Mutating a nanobody against a DUF1801 protein

The target is a DUF1801 domain-containing protein from Gryllotalpicola: MSDTASEVDDYLGSIDEGRAKVLRPYFERAREIVEGTCEGRSYGMPALTYRGKALITLQVTKAGYSVYPFSGVAVSVVAAAHPELETTTGSVHFTTRHPLPIAVFDELLLARRDQIDASMR

The starting nanobody, numbered sequentially along its chain: EVQLVESGGGLVQAGGSLGLSCSASGLTISDYAMGWYRQAPGKQREFVARIIPDVGPEYADTVKGRFTISRDNAKNTVYLQMNSLKPEDTAVYYCSSEGMDGTKYWGQGTLVTVSS

Predicted structure:
């Protein structure tokens, strides 16, 4: 295992610990559920990668936090099933007062993973 | 068809300022990570600045405090304000865009020459 490409860990170290504590469990969850993740950068953001493609990231935003599954389709599908979510074309917003349920995070993550696997065939 | 068209390049004395613009067509800049890169003769293209929707700007260490990236979504235009210019800033400056799907577009570039 190499730690020389540690874009996500560096990002989490660069923000205040309170915000890092909010985001870190989601990154850990992604590594737990999707085997073979690495770290990289896409869309200008540090991100977990899978099979060489951007898989998912979470970032501090001006209004709170956002999840980016690097797929408008993944956001669209999950948003249709969860109309209460605040979304953009490519992200799902959340705050500590209105946290992102882990089950919804898993839906975004697995939708993107499946999309990556399908694009490889 | 996506096009990124840079303008505002030219000759400026060291210590001076110059503003670059990048007009986009065929894409909506508020959906993209927009950026500026530069390439001096005989060197590799290097990152200068980027602005990510909702997250904000990021700069190369060599330009922090001197350069400012901004955008006007209504005009579909990205800007680079360059202050305190140095001869080392002489380069062709390229506008870039990156979509969530990893698709990248580049402009044709605009030459900035900083004379001593």

All structures and binding outcomes here are computed rather than measured.

1. Does A33L+E58D give the binder better affinity than its parent sequence, the starting design? Result: No, predicted affinity is poorer. In the parent, Ala33 in CDR1 rests against target Tyr43, and Glu58 in CDR2 forms a salt bridge with target Arg41. The variant cannot be placed reliably. Leucine may crowd the tyrosine, or the shorter aspartate may fall short of the arginine.

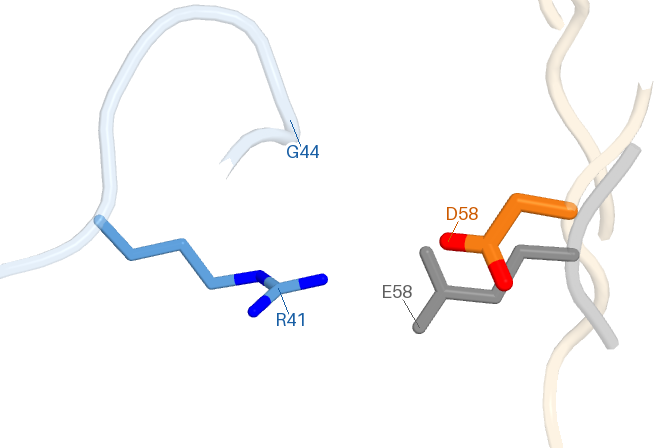
E58D near target Arg41 and Gly44, with the old side chain gray, the new one orange and target residues blue. The close-ups each come from a single predicted structure, whose polar contacts are dashed; the text goes by what most predictions agree on, which may be fewer bonds.

2. How would affinity compare if the binder differed from the parent sequence only by D31V+G99V? Result: It is predicted to be lower. Binder Asp31 in CDR1 hydrogen-bonds through its backbone to target Tyr43, which Gly99 in CDR3 only grazes. No dependable pose emerges for the variant. Either branched valine could disturb its loop's shape.

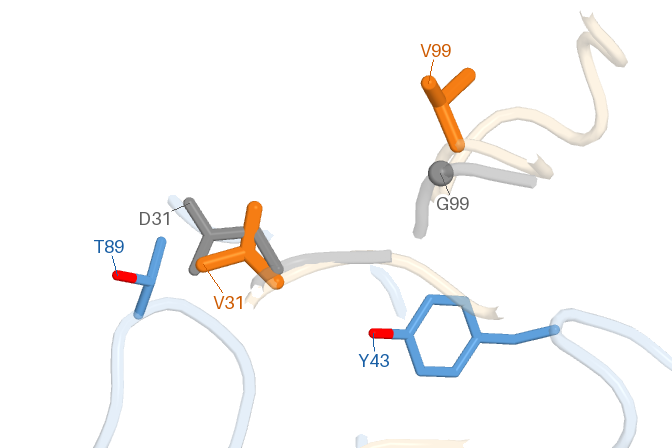
D31V+G99V laid onto the parent's pose, with target Tyr43 and Thr89.

3. Would A33L+P53M outcompete the parent sequence for the target? Result: No, it is expected to lose. Binder Ala33 and Pro53, in CDR2, both lie against target Tyr43, and the variant's placement is uncertain. Both replacements are larger, suggesting limited room around that ring, although losing proline's rigidity could also matter.

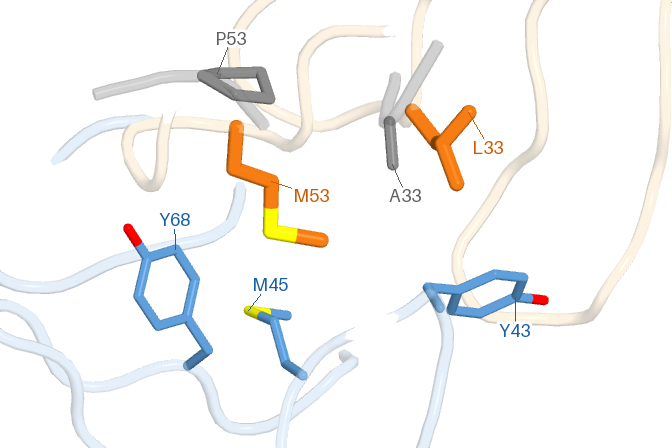
A33L+P53M with target Tyr43, Met45 and Tyr68.

4. Y32R+D54E makes a better binder than the parent sequence: agree or disagree? Result: Agree, it is predicted to bind better, and it becomes the parent. In CDR2, Glu54 keeps the aspartate's contact with target Thr61 and its backbone hydrogen bond with Lys62. Longer by one carbon, it also reaches target Thr88 and hydrogen-bonds to Tyr68 and Ser91. In CDR1, Arg32 only brushes target Tyr43, losing the backbone hydrogen bond that Tyr32 makes. The new contacts belong to Glu54, but either mutation could supply the gain.

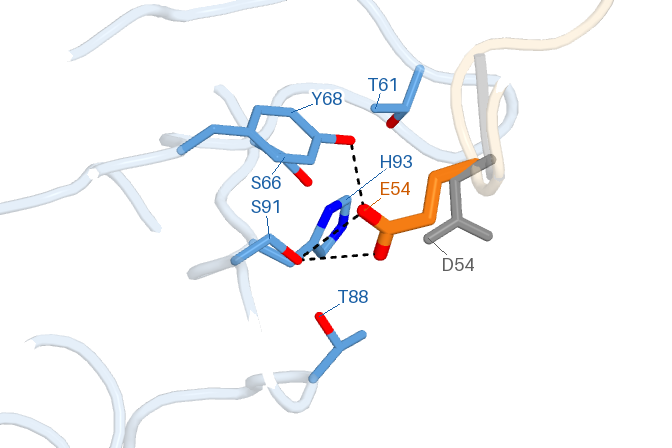
D54E with target Thr61, Tyr68, Thr88 and Ser91.

5. Does R32Y+I52F outperform the parent sequence in binding? Result: No, it is predicted to underperform by a wide margin. Binder Ile52 in CDR2 fits against target Tyr43, Gly44 and Met45, while Arg32 makes little contact. The variant has no trustworthy pose. A phenyl ring may be too bulky at 52, but removing the arginine could equally be responsible.

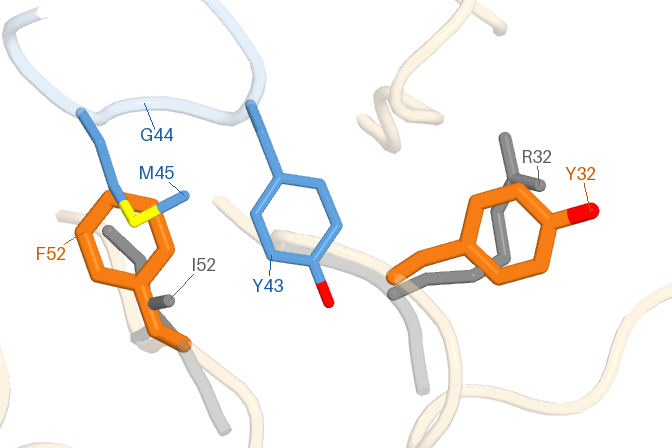
R32Y+I52F laid onto the parent's pose, with target Tyr43, Gly44 and Met45.

6. Does V55I+M100F improve on the parent sequence's affinity? Result: Yes, computed affinity is better, and both mutations carry forward. In CDR2, Val55 touches target Gln59 and Tyr68, whereas Ile55 touches Gln59 and Met45; binder Ile52 gives up its own contact with that methionine. In CDR3, Phe100 retains Met100's contacts with target Tyr43, Phe70 and Gly90 but loses Tyr68. Together the mutations may improve the hydrophobic fit.

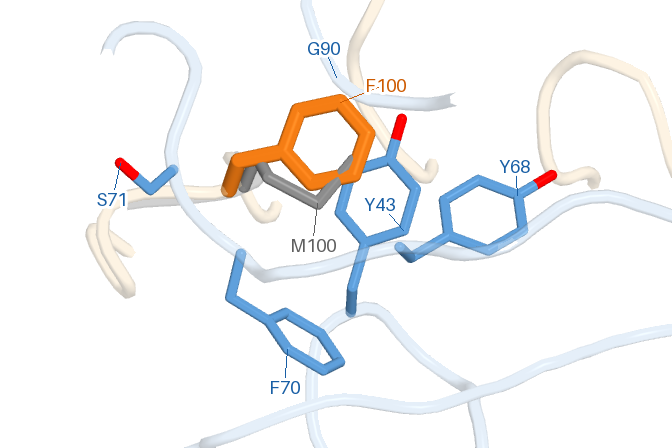
M100F with target Tyr43, Tyr68, Phe70 and Gly90.

7. Imagine the parent sequence with E54D+F100M. How would its affinity compare? Result: Predicted affinity is roughly unchanged, and the parent stays. Binder Asp54 keeps the backbone bond to target Lys62 but loses Thr61 and the hydrogen bonds to Tyr68 and Ser91. Binder Met100 regains target Tyr68. The glutamate's extra bonds may be worth little, unless the methionine offsets their loss.

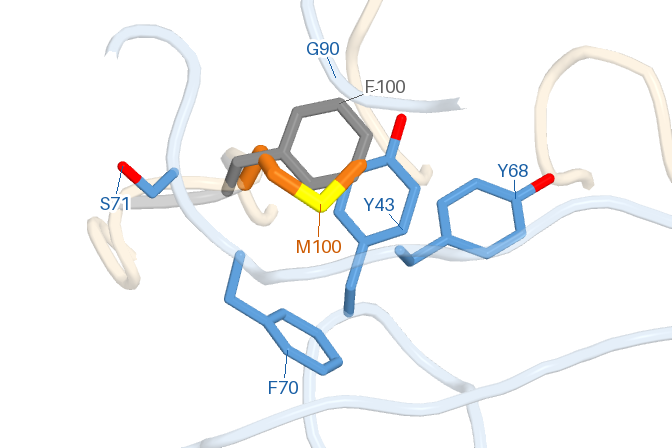
F100M with target Tyr43, Tyr68, Phe70 and Gly90.

8. Would R50S beat the parent sequence in competition for the target? Result: No, it is expected to lose heavily. Binder Arg50 in CDR2 lies against target Gly44 and close to the like charge of Arg41. Serine removes that apparent repulsion, yet the variant cannot be positioned with confidence. The long side chain's packing, or its support of neighboring binder residues, may outweigh the charge penalty.

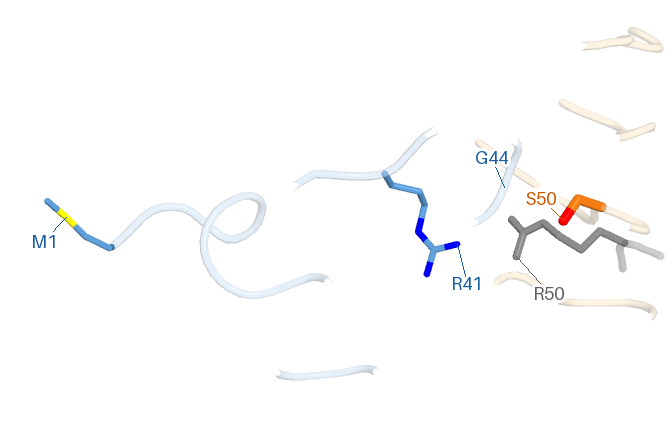
R50S with target Met1, Arg41 and Gly44.

9. A33L+I55V binds better than the parent sequence: agree or disagree? Result: Disagree; modelled binding is far worse. The parent's Ala33 meets target Tyr43, and its Ile55 meets target Met45 and Gln59. The variant's contacts are unresolved. Every variant carrying Leu33 has lost ground, which suggests crowding, although none tests that mutation alone.

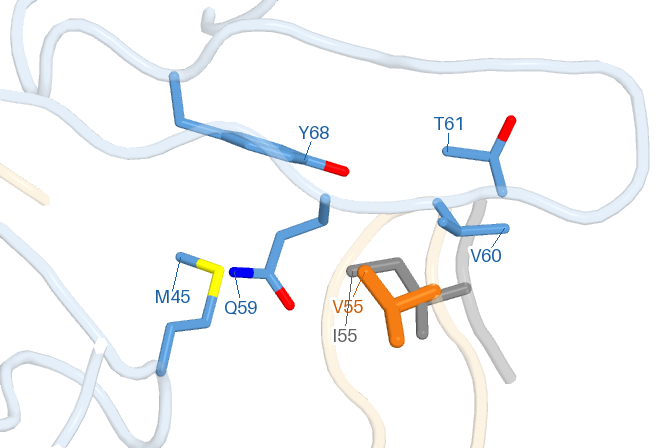
I55V with target Met45, Gln59 and Tyr68.

10. Is it fair to say that D31M+E54T outperforms the parent sequence? Result: No, its predicted binding falls far short. Binder Asp31 now hydrogen-bonds to target Thr89 as well as Tyr43, and binder Glu54 bonds to target Lys62, Tyr68 and Ser91. No reliable pose is found for the variant. Methionine is a poor hydrogen-bonding partner and threonine has less reach, so either could contribute.

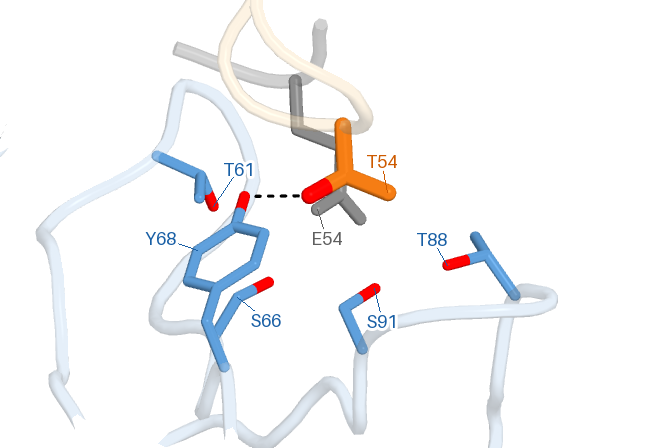
E54T with target Thr61, Tyr68, Thr88 and Ser91.

11. Does F100M alone give better affinity than the parent sequence has? Result: No, predicted affinity is about equal, so Phe100 stays. Both side chains contact target Tyr43, Phe70 and Gly90, and methionine adds Tyr68. This aromatic patch seems to accept either hydrophobic residue, which also suggests that E54D costs little in step 7.

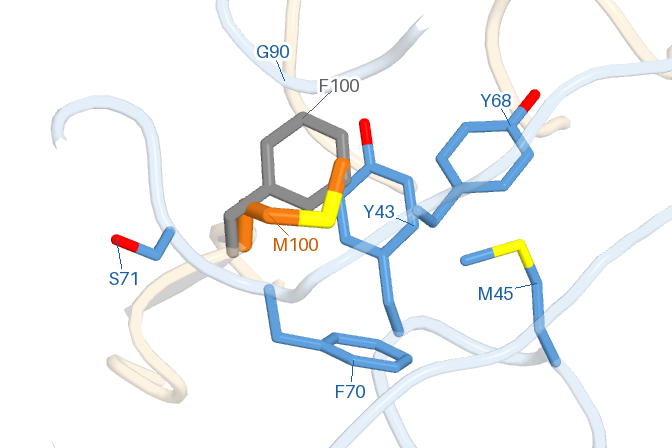
F100M with target Tyr43, Met45, Tyr68, Phe70 and Gly90.

12. If D31G were the only difference from the parent sequence, how would affinity compare? Result: Computed affinity is lower. Binder Gly31 preserves the backbone hydrogen bond to target Tyr43 but loses the aspartate's bond to target Thr89. That loss, or a more flexible CDR1, could explain the decline.

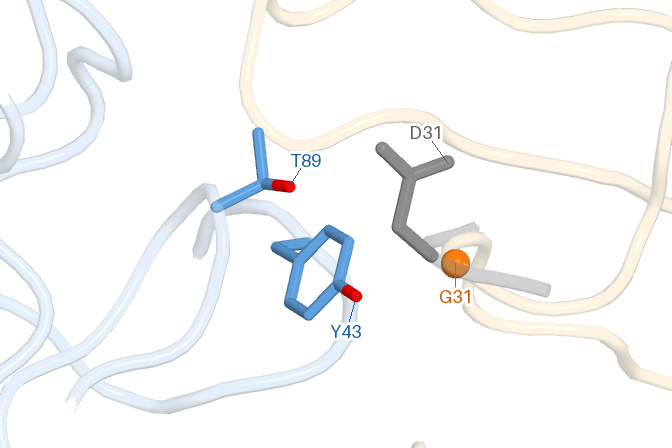
D31G with target Tyr43 and Thr89.

13. Would G99D outcompete the parent sequence? Result: No, it is predicted to lose by a large margin. Binder Gly99 hardly contacts target Tyr43, and the variant has no credible pose, so contacts offer little explanation. Given the valine variant in step 2, CDR3 may need glycine's small size or backbone freedom here.

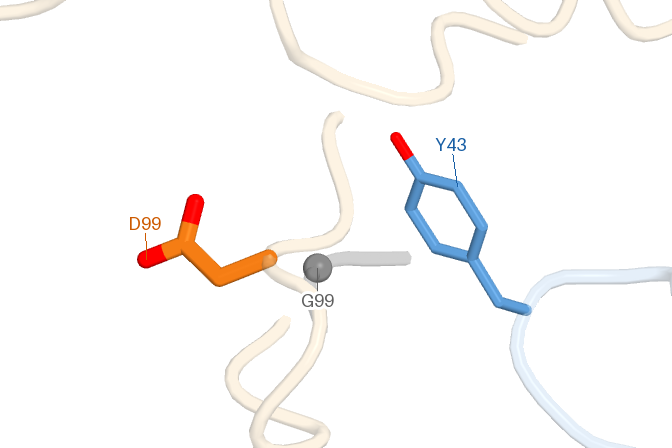
G99D with target Tyr43.

14. R32I+F100H is a better binder than the parent sequence: agree or disagree? Result: Disagree; predicted binding is much worse. Binder Arg32 skims target Tyr43, while binder Phe100 sits against target Tyr43, Phe70 and Gly90. The variant's pose is uncertain. The more polar histidine may suit this patch poorly, but its effect cannot be separated from losing the arginine.

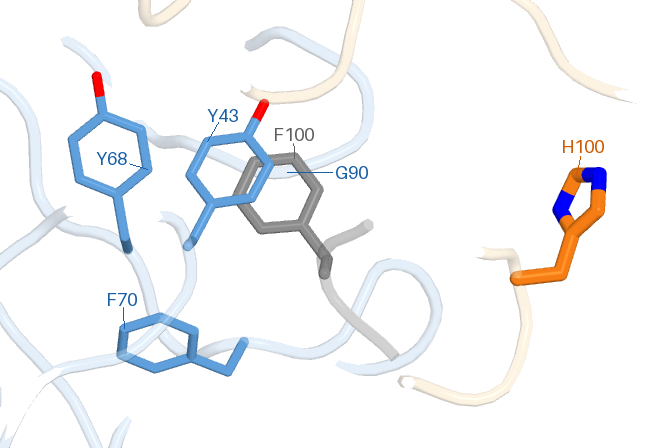
F100H laid onto the parent's pose, with target Tyr43, Tyr68, Phe70 and Gly90.

15. Does R32N outperform the parent sequence in binding the target? Result: No, it is predicted to do far worse. The variant cannot be placed reliably, and binder Arg32's marginal contact with target Tyr43 does not explain the drop. This single mutation shows that the position matters, so losing arginine may also contribute in steps 5 and 14.

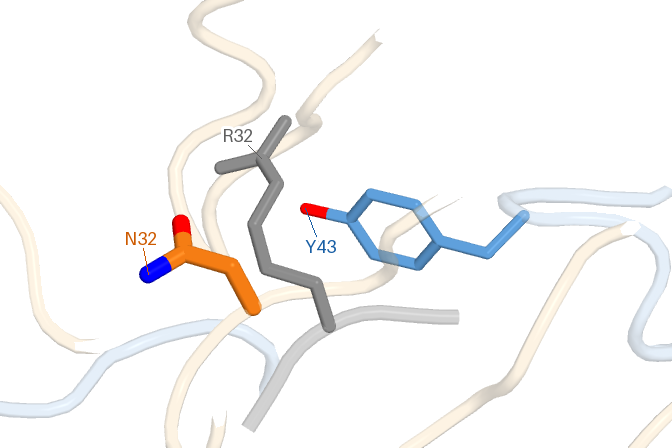
R32N with target Tyr43.

16. Does A33S raise affinity above that of the parent sequence? Result: Yes, predicted affinity is better, and this variant becomes the parent. Binder Ser33 keeps alanine's packing against target Tyr43 and adds a hydrogen bond to that residue's backbone. Serine appears small enough to fit where leucine may not, while its hydroxyl finds a polar partner.

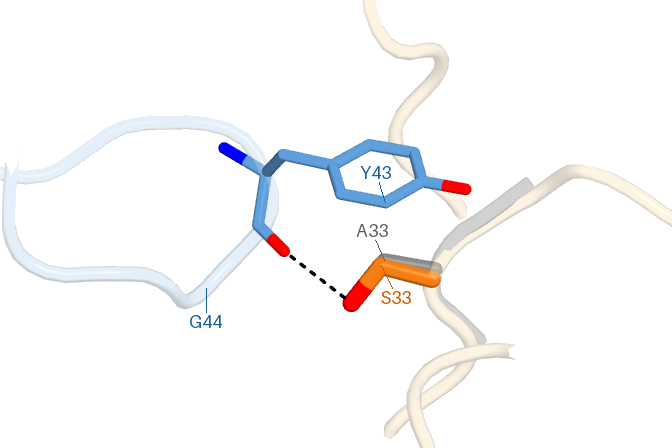
A33S with target Tyr43 and Gly44.

17. Imagine F100M in this new parent sequence. How would affinity compare? Result: Modelled affinity is comparable, and Phe100 is retained. Here binder Phe100 contacts target Tyr43, Gly72, Thr89 and Gly90, whereas Met100 contacts target Tyr43, Tyr68 and Phe70. Hydrophobic contact with Tyr43 may matter more than the exact neighbors.

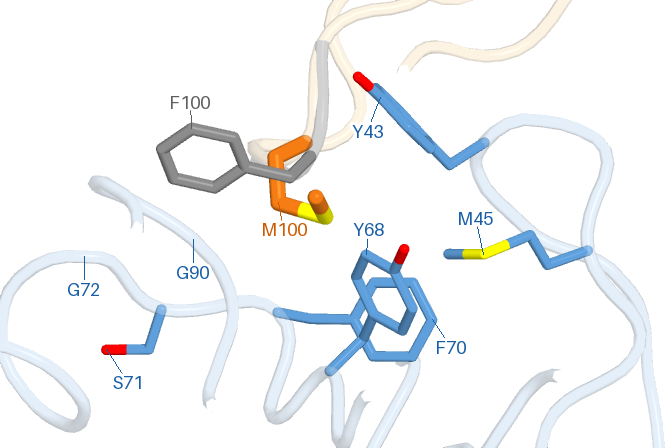
F100M with target Tyr43, Tyr68, Phe70, Gly72 and Gly90.

The best design comes from step 16 and carries Y32R+A33S+D54E+V55I+M100F. It is predicted to bind far better than the start, with moderate confidence in the modelled interface.

Its sequence: EVQLVESGGGLVQAGGSLGLSCSASGLTISDRSMGWYRQAPGKQREFVARIIPEIGPEYADTVKGRFTISRDNAKNTVYLQMNSLKPEDTAVYYCSSEGFDGTKYWGQGTLVTVSS

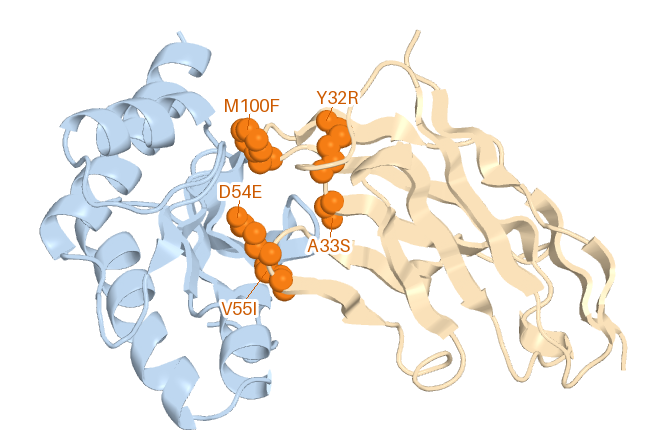
The final complex, with the target pale blue, the binder pale orange and side chains that differ from the start as orange spheres.

What does this target want from a binder? The predictions favor surrounding target Tyr43. Binder Ile52, Pro53 and a hydrophobic residue at 100, either phenylalanine or methionine, pack against it. Binder Glu98 and the small, polar Ser33 hydrogen-bond to its backbone, and Asp31 bonds to it through its own backbone. Nearby, the binder's hydrophobic Ile55 covers target Met45, Gln59 and Tyr68. Binder Glu54 bonds to the backbone of target Lys62 and to Tyr68, Ser91 and His93, although aspartate also appears tolerated.

The predictions also favor keeping binder Arg32, Arg50 and Gly99, each more important than its contacts suggest, and avoiding glycine at 31. Bulkier residues at 33, 52 or 53, threonine at 54, aspartate at 58 and histidine at 100 also look unfavorable, though that evidence comes only from paired mutations.